The target is a bacterial KaiB domain-containing protein.

Target sequence: MATYALKLYVTGQTPRSERAIANLQMLCENQLQGQYQLIIVDVLEFPGLAEEEKIIATPTLIKELPPPLRRIIGDLSDSTEVLSGLDIHRFGPSVPGNLADRPQGDA

Starting nanobody, numbered sequentially rather than by an antibody scheme: QLQLVESGGGLVQAGGSLRLSCTASGSANIMGWFRQGPGKEREFVANIMWNDGRTYYVDSVKGRFTISRDNAKNTLYLQMNSLKSEDTAVYYCAATRYVRGSYSTYWGKGTRVTVSS

Predicted complex (target, then binder):
Amino acid sequence: MATYALKLYVTGQTPRSERAIANLQMLCENQLQGQYQLIIVDVLEFPGLAEEEKIIATPTLIKELPPPLRRIIGDLSDSTEVLSGLDIHRFGPSVPGNLADRPQGDA
Amino acid sequence: QLQLVESGGGLVQAGGSLRLSCTASGSANIMGWFRQGPGKEREFVANIMWNDGRTYYVDSVKGRFTISRDNAKNTLYLQMNSLKSEDTAVYYCAATRYVRGSYSTYWGKGTRVTVSS
Repeated sequence: MATYALKLYVTGQTPRSERAIANLQMLCENQLQGQYQLIIVDVLEFPGLAEEEKIIATPTLIKELPPPLRRIIGDLSDSTEVLSGLDIHRFGPSVPGNLADRPQGDA
Repeated sequence: QLQLVESGGGLVQAGGSLRLSCTASGSANIMGWFRQGPGKEREFVANIMWNDGRTYYVDSVKGRFTISRDNAKNTLYLQMNSLKSEDTAVYYCAATRYVRGSYSTYWGKGTRVTVSS
């Protein structure tokens, strides 16, 4: 079963929506290694869901599992900020707050 | 249901070139390439936003790899030049398609590229 349950809200089939989706795909494949389930929802087709979740801007990414529930608004281009904002901790040699191990430009 | 078929992988010497192709059974909004090297995690290589043609590359391939598309054939290409041993991987085509208010991503089975020194 997937370790992370993620939901991304976007507005329409626009370059902005598709950029956020592309950034998220890169993050999930590079960092979560198939241990995720991702649902992507267009708020124009599902406005009731957006209202229930109190989506005030798009793109909005929500981590529903594991607890705690977290959300991030934006184009998701900085994978470090996204993982931190979602309270996702990677296993391995990287220590939280350490800049050194992979000091490449941001995703 | 979108099907993706990659081709063009093979054995090539360092400094050489290969061109990968991926043919989709229908339209997609985003298409791209990912790769998984021996003993490594899968990583992003490049993608293209299908409608406007905008492209993005991982830094390690900029200037060496070119992603392109043929809209009429629903075919994605990756021209790989100045190949290095670190480019050895299974290359996967990925496509993201909008259907009924949602986006779904589909994956090919991969094509193997081996760069020998």

All structures and outcomes here were computed, and none was checked by experiment.

The first design changed binder Ile30 to Leu in CDR1 and Asn47 to Tyr at the edge of CDR2. Predicted binding deteriorated sharply. Ile30 had rested against Glu18, Ile21 and Ala22 on a target helix, while Asn47 only grazed Ala22. The variant could not be placed reliably, so neither mutation could be singled out, and the starting design remained the parent.

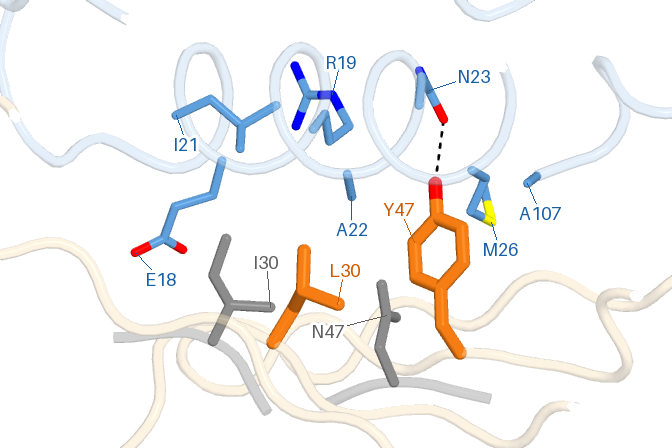
Ile30 to Leu and Asn47 to Tyr near target Glu18, Ile21, Ala22 and Met26, with old side chains gray, new ones orange and target residues blue. In every panel, a dashed line is a polar contact in that particular model; the text counts only contacts that most of the models share.

The Asn29 to Val mutant, also in CDR1, was expected to bind far less avidly than the parent. Asn29 had hydrogen-bonded to target Gln13 and Glu18. A valine side chain cannot do that, which may explain why no dependable complex emerged.

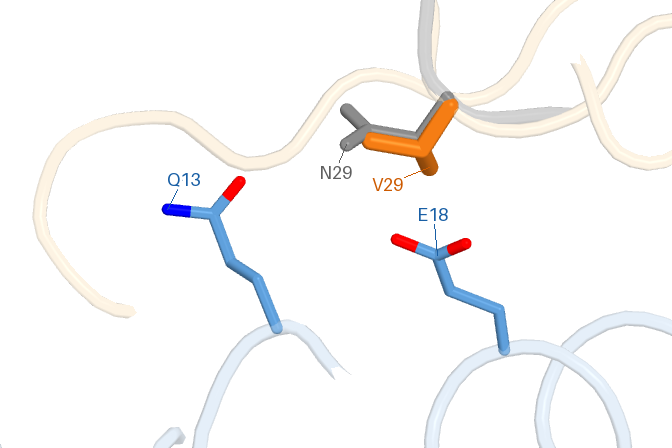
Asn29 to Val, overlaid on the parent's pose beside target Gln13 and Glu18.

Next came Thr96 to Ile with Ser102 to Gly, both in CDR3. This design won on predicted affinity and became the parent. Ile96 traded threonine's hydrogen bond to target Gln25 for packing against Ile21 and Gln25, while Gly102 gave up serine's bond to the target Ile40 backbone. Binder Thr105 also lost its bond to Gln25. Covering the hydrophobic Ile21 plausibly outweighed these losses, though neither mutation was tried alone.

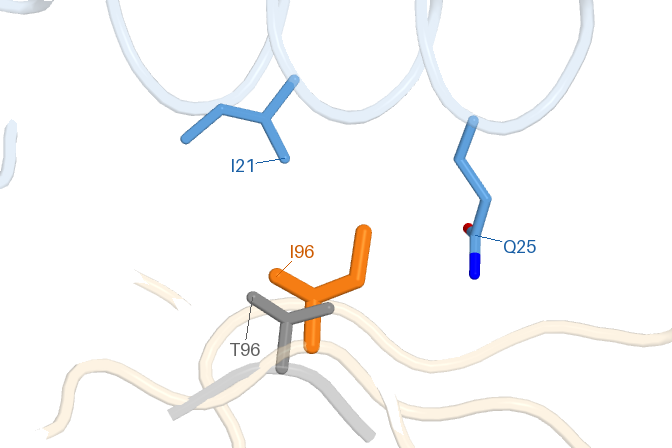
Thr96 to Ile beside target Ile21 and Gln25.

For Gly101 to Tyr with Gly102 to Trp, the computed outcome was a large loss of binding. Gly101 had made a backbone-to-backbone hydrogen bond with target Asp42, and Gly102 had lain loosely along the same strand. Two bulky rings may have kept the loop from lying there, but the modelled complex was too uncertain to tell.

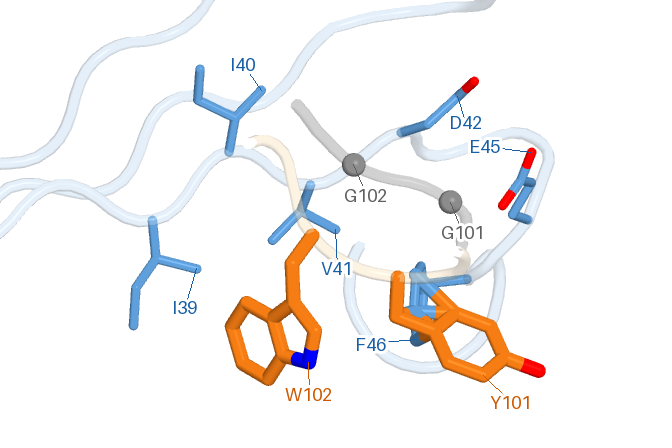
Gly101 to Tyr and Gly102 to Trp near target Ile40, Val41, Asp42 and Phe46.

What Arg54 to Asn in CDR2 and Thr105 to Gln in CDR3 did to predicted binding was improve it greatly, and both were carried forward. Thr105 had only brushed target Gln25, whereas the longer glutamine packed against it and formed a hydrogen bond. Arg54 had skimmed target Pro15, and Asn54 made no lasting contact. Removing a positive charge near target Arg19 may also have helped.

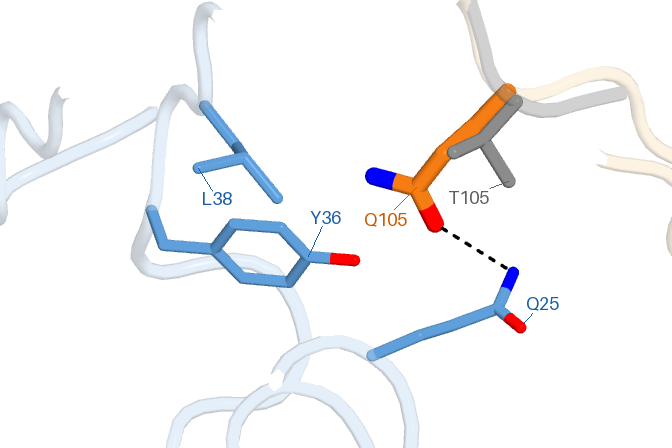
Thr105 to Gln among target Gln25, Tyr36 and Leu38.

Engineered into this parent, Asn54 to Thr and Gln105 to Thr loosened modelled binding considerably. Neither residue at binder position 54 held a steady contact. The visible difference was at 105, where threonine seemed too short to keep the hydrogen bond and packing with target Gln25.

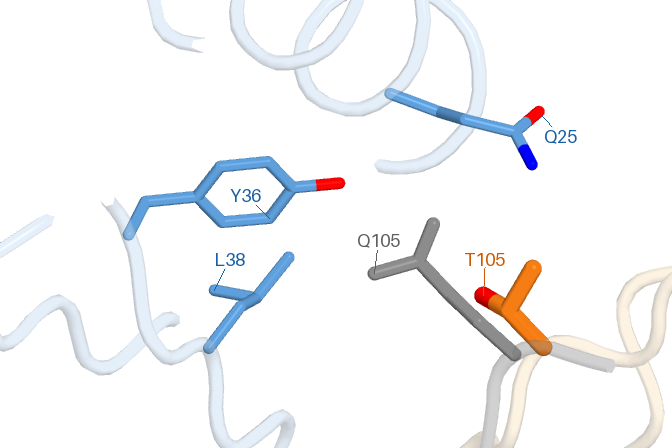
Gln105 to Thr near target Gln25, Tyr36 and Leu38.

With Met49 to Ile in CDR2 and Gln105 to Thr, binding was predicted to deteriorate badly. Ile49 packed against target Glu18, Arg19 and Ala22, which methionine had hardly reached, and the binder shifted so that its Asn47 bonded to target Gln25. However, Thr105 had no steady contact and binder Trp107 came off target Glu29. The added contacts apparently did not compensate.

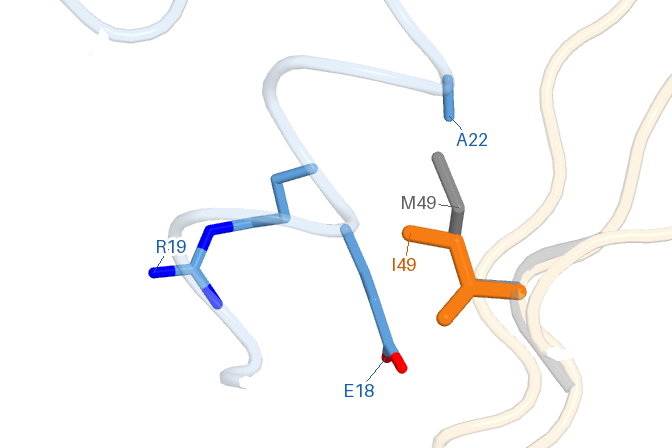
Met49 to Ile by target Glu18, Arg19 and Ala22, with the parent overlaid on the new pose.

The Ser104 to Ile mutant in CDR3 was expected to bind much less avidly than the parent. Ser104 had no stable target contact and the variant had no reliable placement, so contacts did not explain this. A branched, hydrophobic side chain may have disturbed the loop's shape.

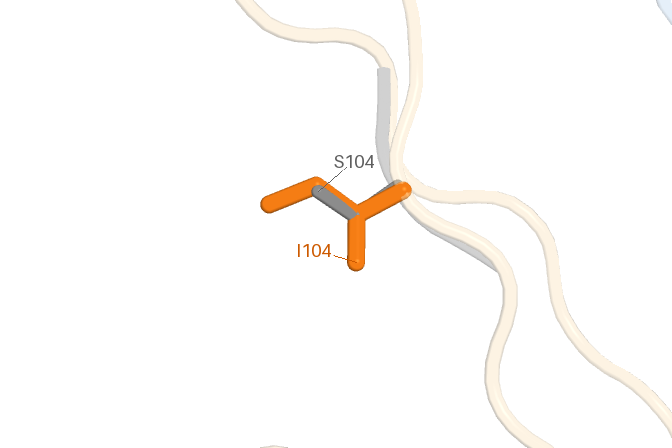
Ser104 to Ile on the parent's pose, with no target residue close enough to draw.

Against the parent, Gly101 to Arg with Gly102 to Ala lost heavily on predicted affinity. Arg101 formed a salt bridge with target Glu45 and leaned on Phe46, while Ala102 merely grazed Ile40. But two backbone hydrogen bonds disappeared, from binder position 101 to target Asp42 and from binder Tyr103 to target Ile40. Pairing with that strand seemed to matter more than a new charge pair.

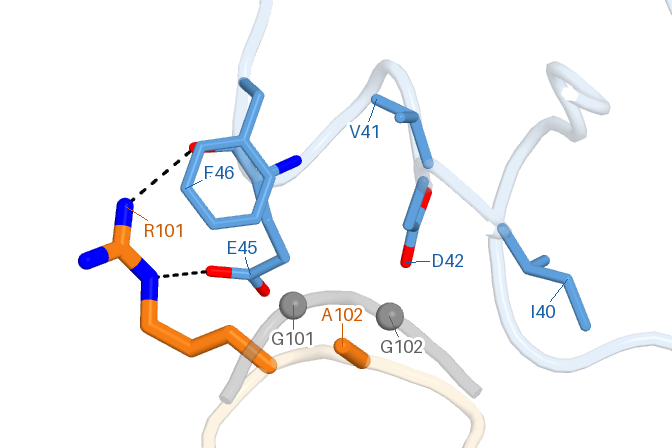
Gly101 to Arg and Gly102 to Ala near target Ile40, Asp42, Glu45 and Phe46.

The predicted outcome of Ile30 to Asn with Tyr98 to Asn in CDR3 was a large loss of binding. Ile30 had packed against target Glu18, and Tyr98 had covered Gln13 and Asp42 while hydrogen-bonding to the latter. Small polar replacements probably offered too little packing surface, although no trustworthy complex was available to show it.

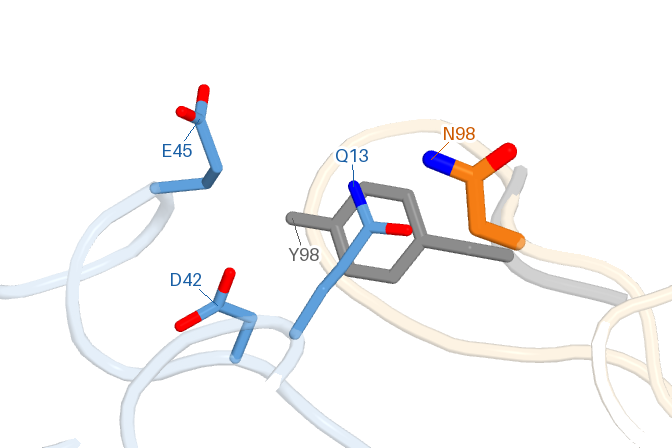
Tyr98 to Asn, overlaid on the parent's pose by target Gln13, Asp42 and Glu45.

What Tyr98 to Lys with Gln105 to Thr did to computed binding was reduce it greatly. Lys98 made salt bridges to target Asp42 and Glu45, a reasonable match for that acidic patch. Yet the binder shifted, Thr105 lacked the hydrogen bond to target Gln25, and binder Asn29 lost its bond to target Gln13.

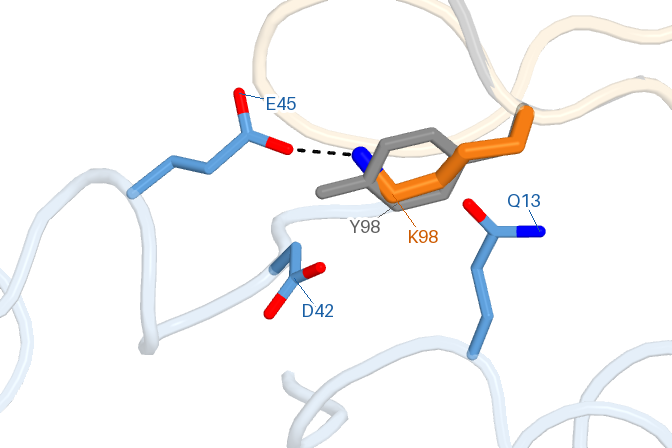
Tyr98 to Lys by target Gln13, Asp42 and Glu45, with the parent overlaid on the new pose.

Introduced together, Asn54 to Arg and Gly101 to Asp loosened predicted binding severely. No convincing complex was obtained. Gly101 had bonded to the backbone of target Asp42, so aspartate there could have strained the loop or brought two negative charges together. Arg54 may likewise have been repelled by target Arg19.

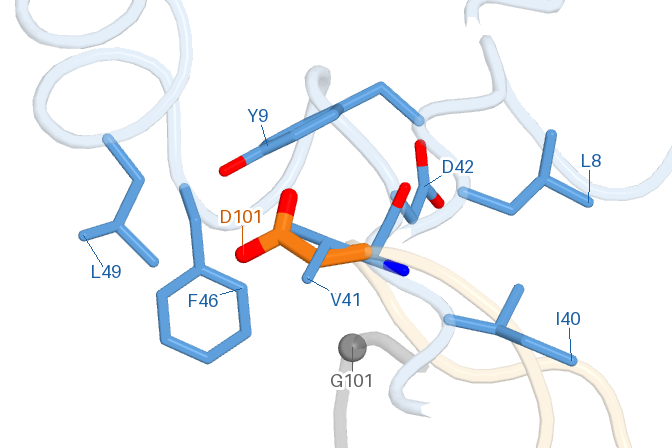
Gly101 to Asp on the parent's pose, near target Val41, Asp42 and Phe46.

For Tyr98 to Asn alone, modelled binding deteriorated sharply. Asn98 touched and hydrogen-bonded to target Gln13 but lost both interactions with Asp42. A new bond from binder Tyr103 to the target Gly12 backbone did not rescue it, suggesting that position 98 needed enough length to reach Asp42.

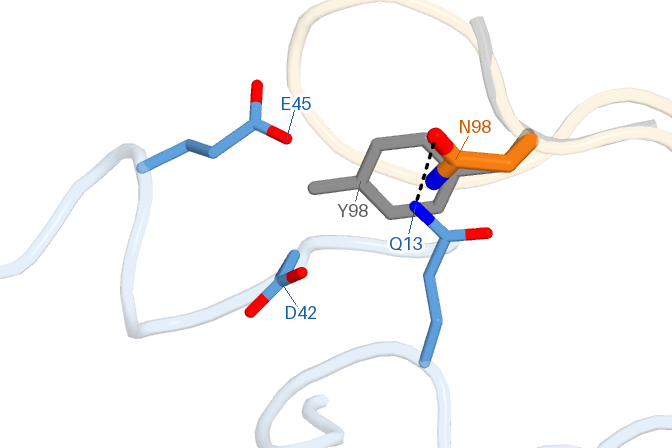
Tyr98 to Asn beside target Gln13, Asp42 and Glu45.

The Gly102 to Leu mutant was expected to bind more avidly than the parent, and replaced it. Where glycine had offered almost nothing, leucine packed against target Val41 and Phe46, and burying that hydrophobic pair was the likely benefit. The binder also shifted, with its Tyr103 gaining a hydrogen bond to the target Gly12 backbone and its Asn29 losing one to Glu18.

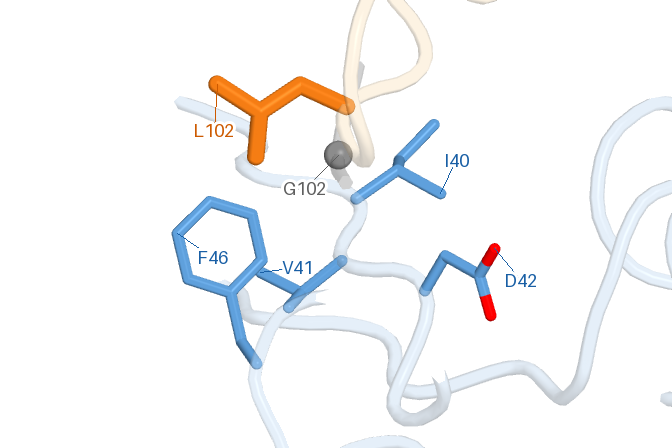
Gly102 to Leu by target Ile40, Val41, Asp42 and Phe46.

Against that parent, Ile96 to Thr with Leu102 to Pro lost by a wide margin on predicted affinity. The mutations altered two hydrophobic contacts, Ile96 on target Ile21 and Leu102 on target Val41 and Phe46. Proline may also have distorted the backbone beside the target strand, but the variant's placement was too uncertain to say.

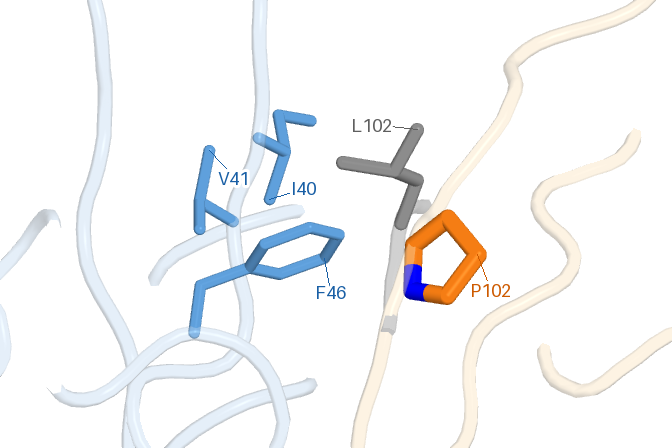
Leu102 to Pro on the parent's pose, near target Ile40, Val41 and Phe46.

The computed outcome of Ile30 to Tyr with Gln105 to Leu was a large drop in binding. Tyr30 contacted target Ala22 instead of Glu18, and Leu105 still packed against Gln25 but could not hydrogen-bond to it. The binder moved, taking its Phe34 off target Glu29 and its Ile96 off Gln25. Either mutation could have been responsible.

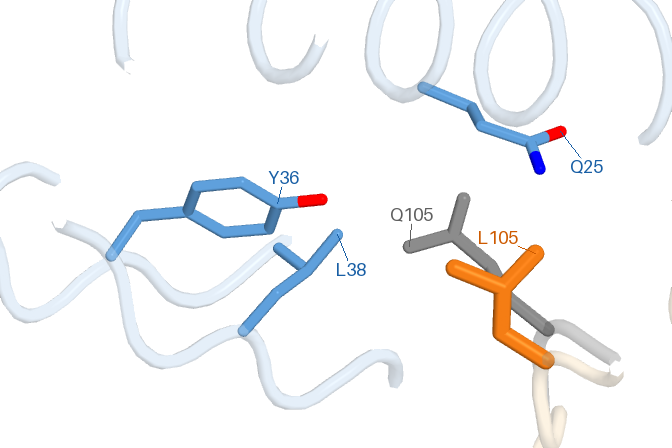
Gln105 to Leu among target Gln25, Tyr36 and Leu38.

Tyr98 to Lys with Leu102 to Tyr did essentially nothing to predicted binding, and the parent was kept. Lys98 formed salt bridges with target Asp42 and Glu45, while Tyr102 covered Ile39, Val41 and Phe46. Some contacts elsewhere lapsed, including binder Tyr103 on target Val10. Both replacements looked chemically compatible, though a gain from one could have masked a loss from the other.

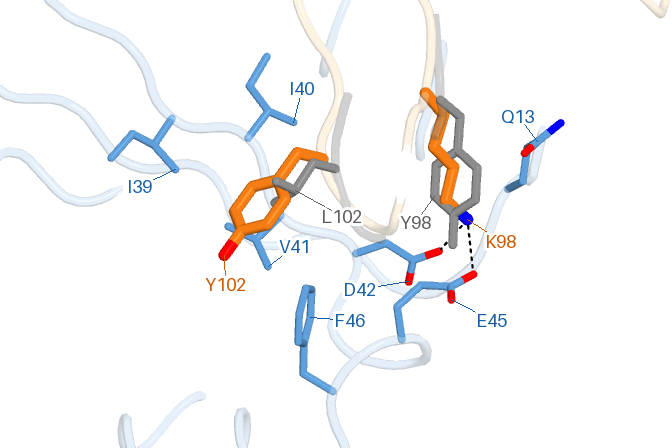
Tyr98 to Lys and Leu102 to Tyr near target Ile39, Val41, Asp42, Glu45 and Phe46.

Engineered into the parent by itself, Gln105 to Thr loosened predicted binding. The hydrogen bond and packing with target Gln25 dwindled to a glancing touch. This isolated a contribution from Gln105 and suggested that its removal explained part of the larger losses in the earlier double mutants.

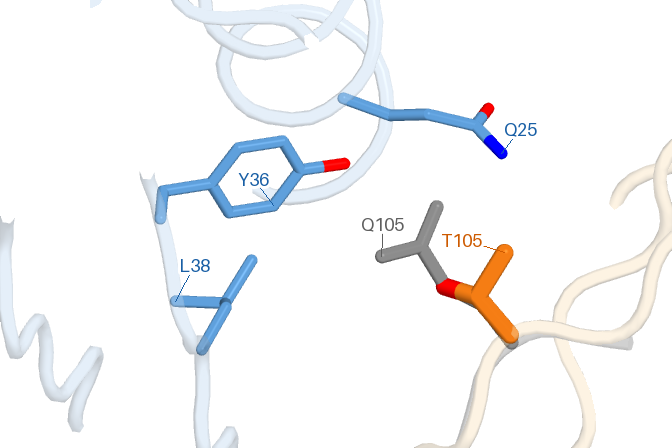
Gln105 to Thr beside target Gln25, Tyr36 and Leu38.

For Tyr98 to Glu with Gly101 to Asn, binding was predicted to deteriorate greatly. Both original residues had hydrogen-bonded to target Asp42, and the variant found no reliable position. Glutamate could have been repelled by target Asp42 and Glu45, while asparagine may have fitted poorly where glycine paired with the strand.

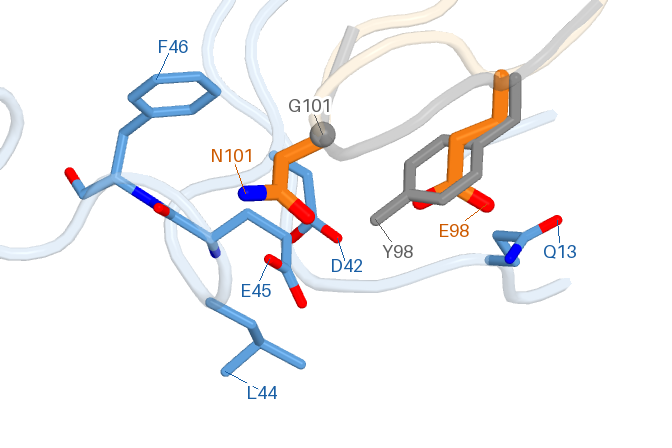
Tyr98 to Glu and Gly101 to Asn on the parent's pose, near target Gln13, Asp42, Glu45 and Phe46.

The best design overall carried Arg54 to Asn, Thr96 to Ile, Ser102 to Leu (by way of Gly) and Thr105 to Gln, and was predicted to bind far better than the start.

Final sequence: QLQLVESGGGLVQAGGSLRLSCTASGSANIMGWFRQGPGKEREFVANIMWNDGNTYYVDSVKGRFTISRDNAKNTLYLQMNSLKSEDTAVYYCAAIRYVRGLYSQYWGKGTRVTVSS

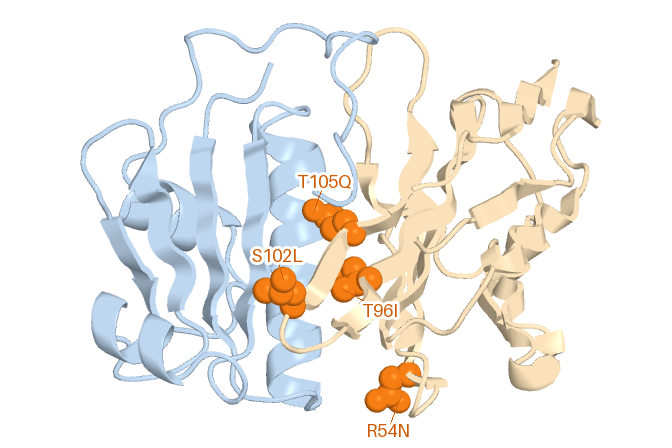
The final complex, with the target pale blue, the binder pale orange and side chains that differ from the start as orange spheres.

The predictions favored a binder whose CDR3 gripped both the target strand from Ile40 to Asp42 and the neighboring helix. Along the strand, that meant backbone pairing through binder Gly101 and Tyr103, with the Tyr103 ring against target Val10, Ile21 and Ile40. It also meant a hydrophobic side chain at 102 over target Val41 and Phe46, and one at 98 long enough to engage Asp42. Leu102 and Tyr98 filled those roles, and Tyr102 with Lys98 did about as well.

On the helix, the predictions favored glutamine at 105 to hydrogen-bond with target Gln25, and probably isoleucine at 96 against Ile21. Binder Asn29 bonded to target Gln13 in the preceding loop, and Ile30 rested on Glu18. Framework residues Phe34, Arg42, Phe44 and Trp107, which were never varied, covered the area around target Met26 and Glu29. Asn54 made no steady contact, and its own contribution remained unresolved.

The clearest mutations to avoid, each predicted to weaken binding alone, were Val at 29, Asn at 98, Ile at 104 and Thr at 105. Replacing Ile30 or Gly101, or introducing Pro at 102 or Glu at 98, was also disfavored, though only in double mutants. Extra contacts did not pay off in the predictions when they came with the loss of strand pairing or of the bond from position 105 to target Gln25.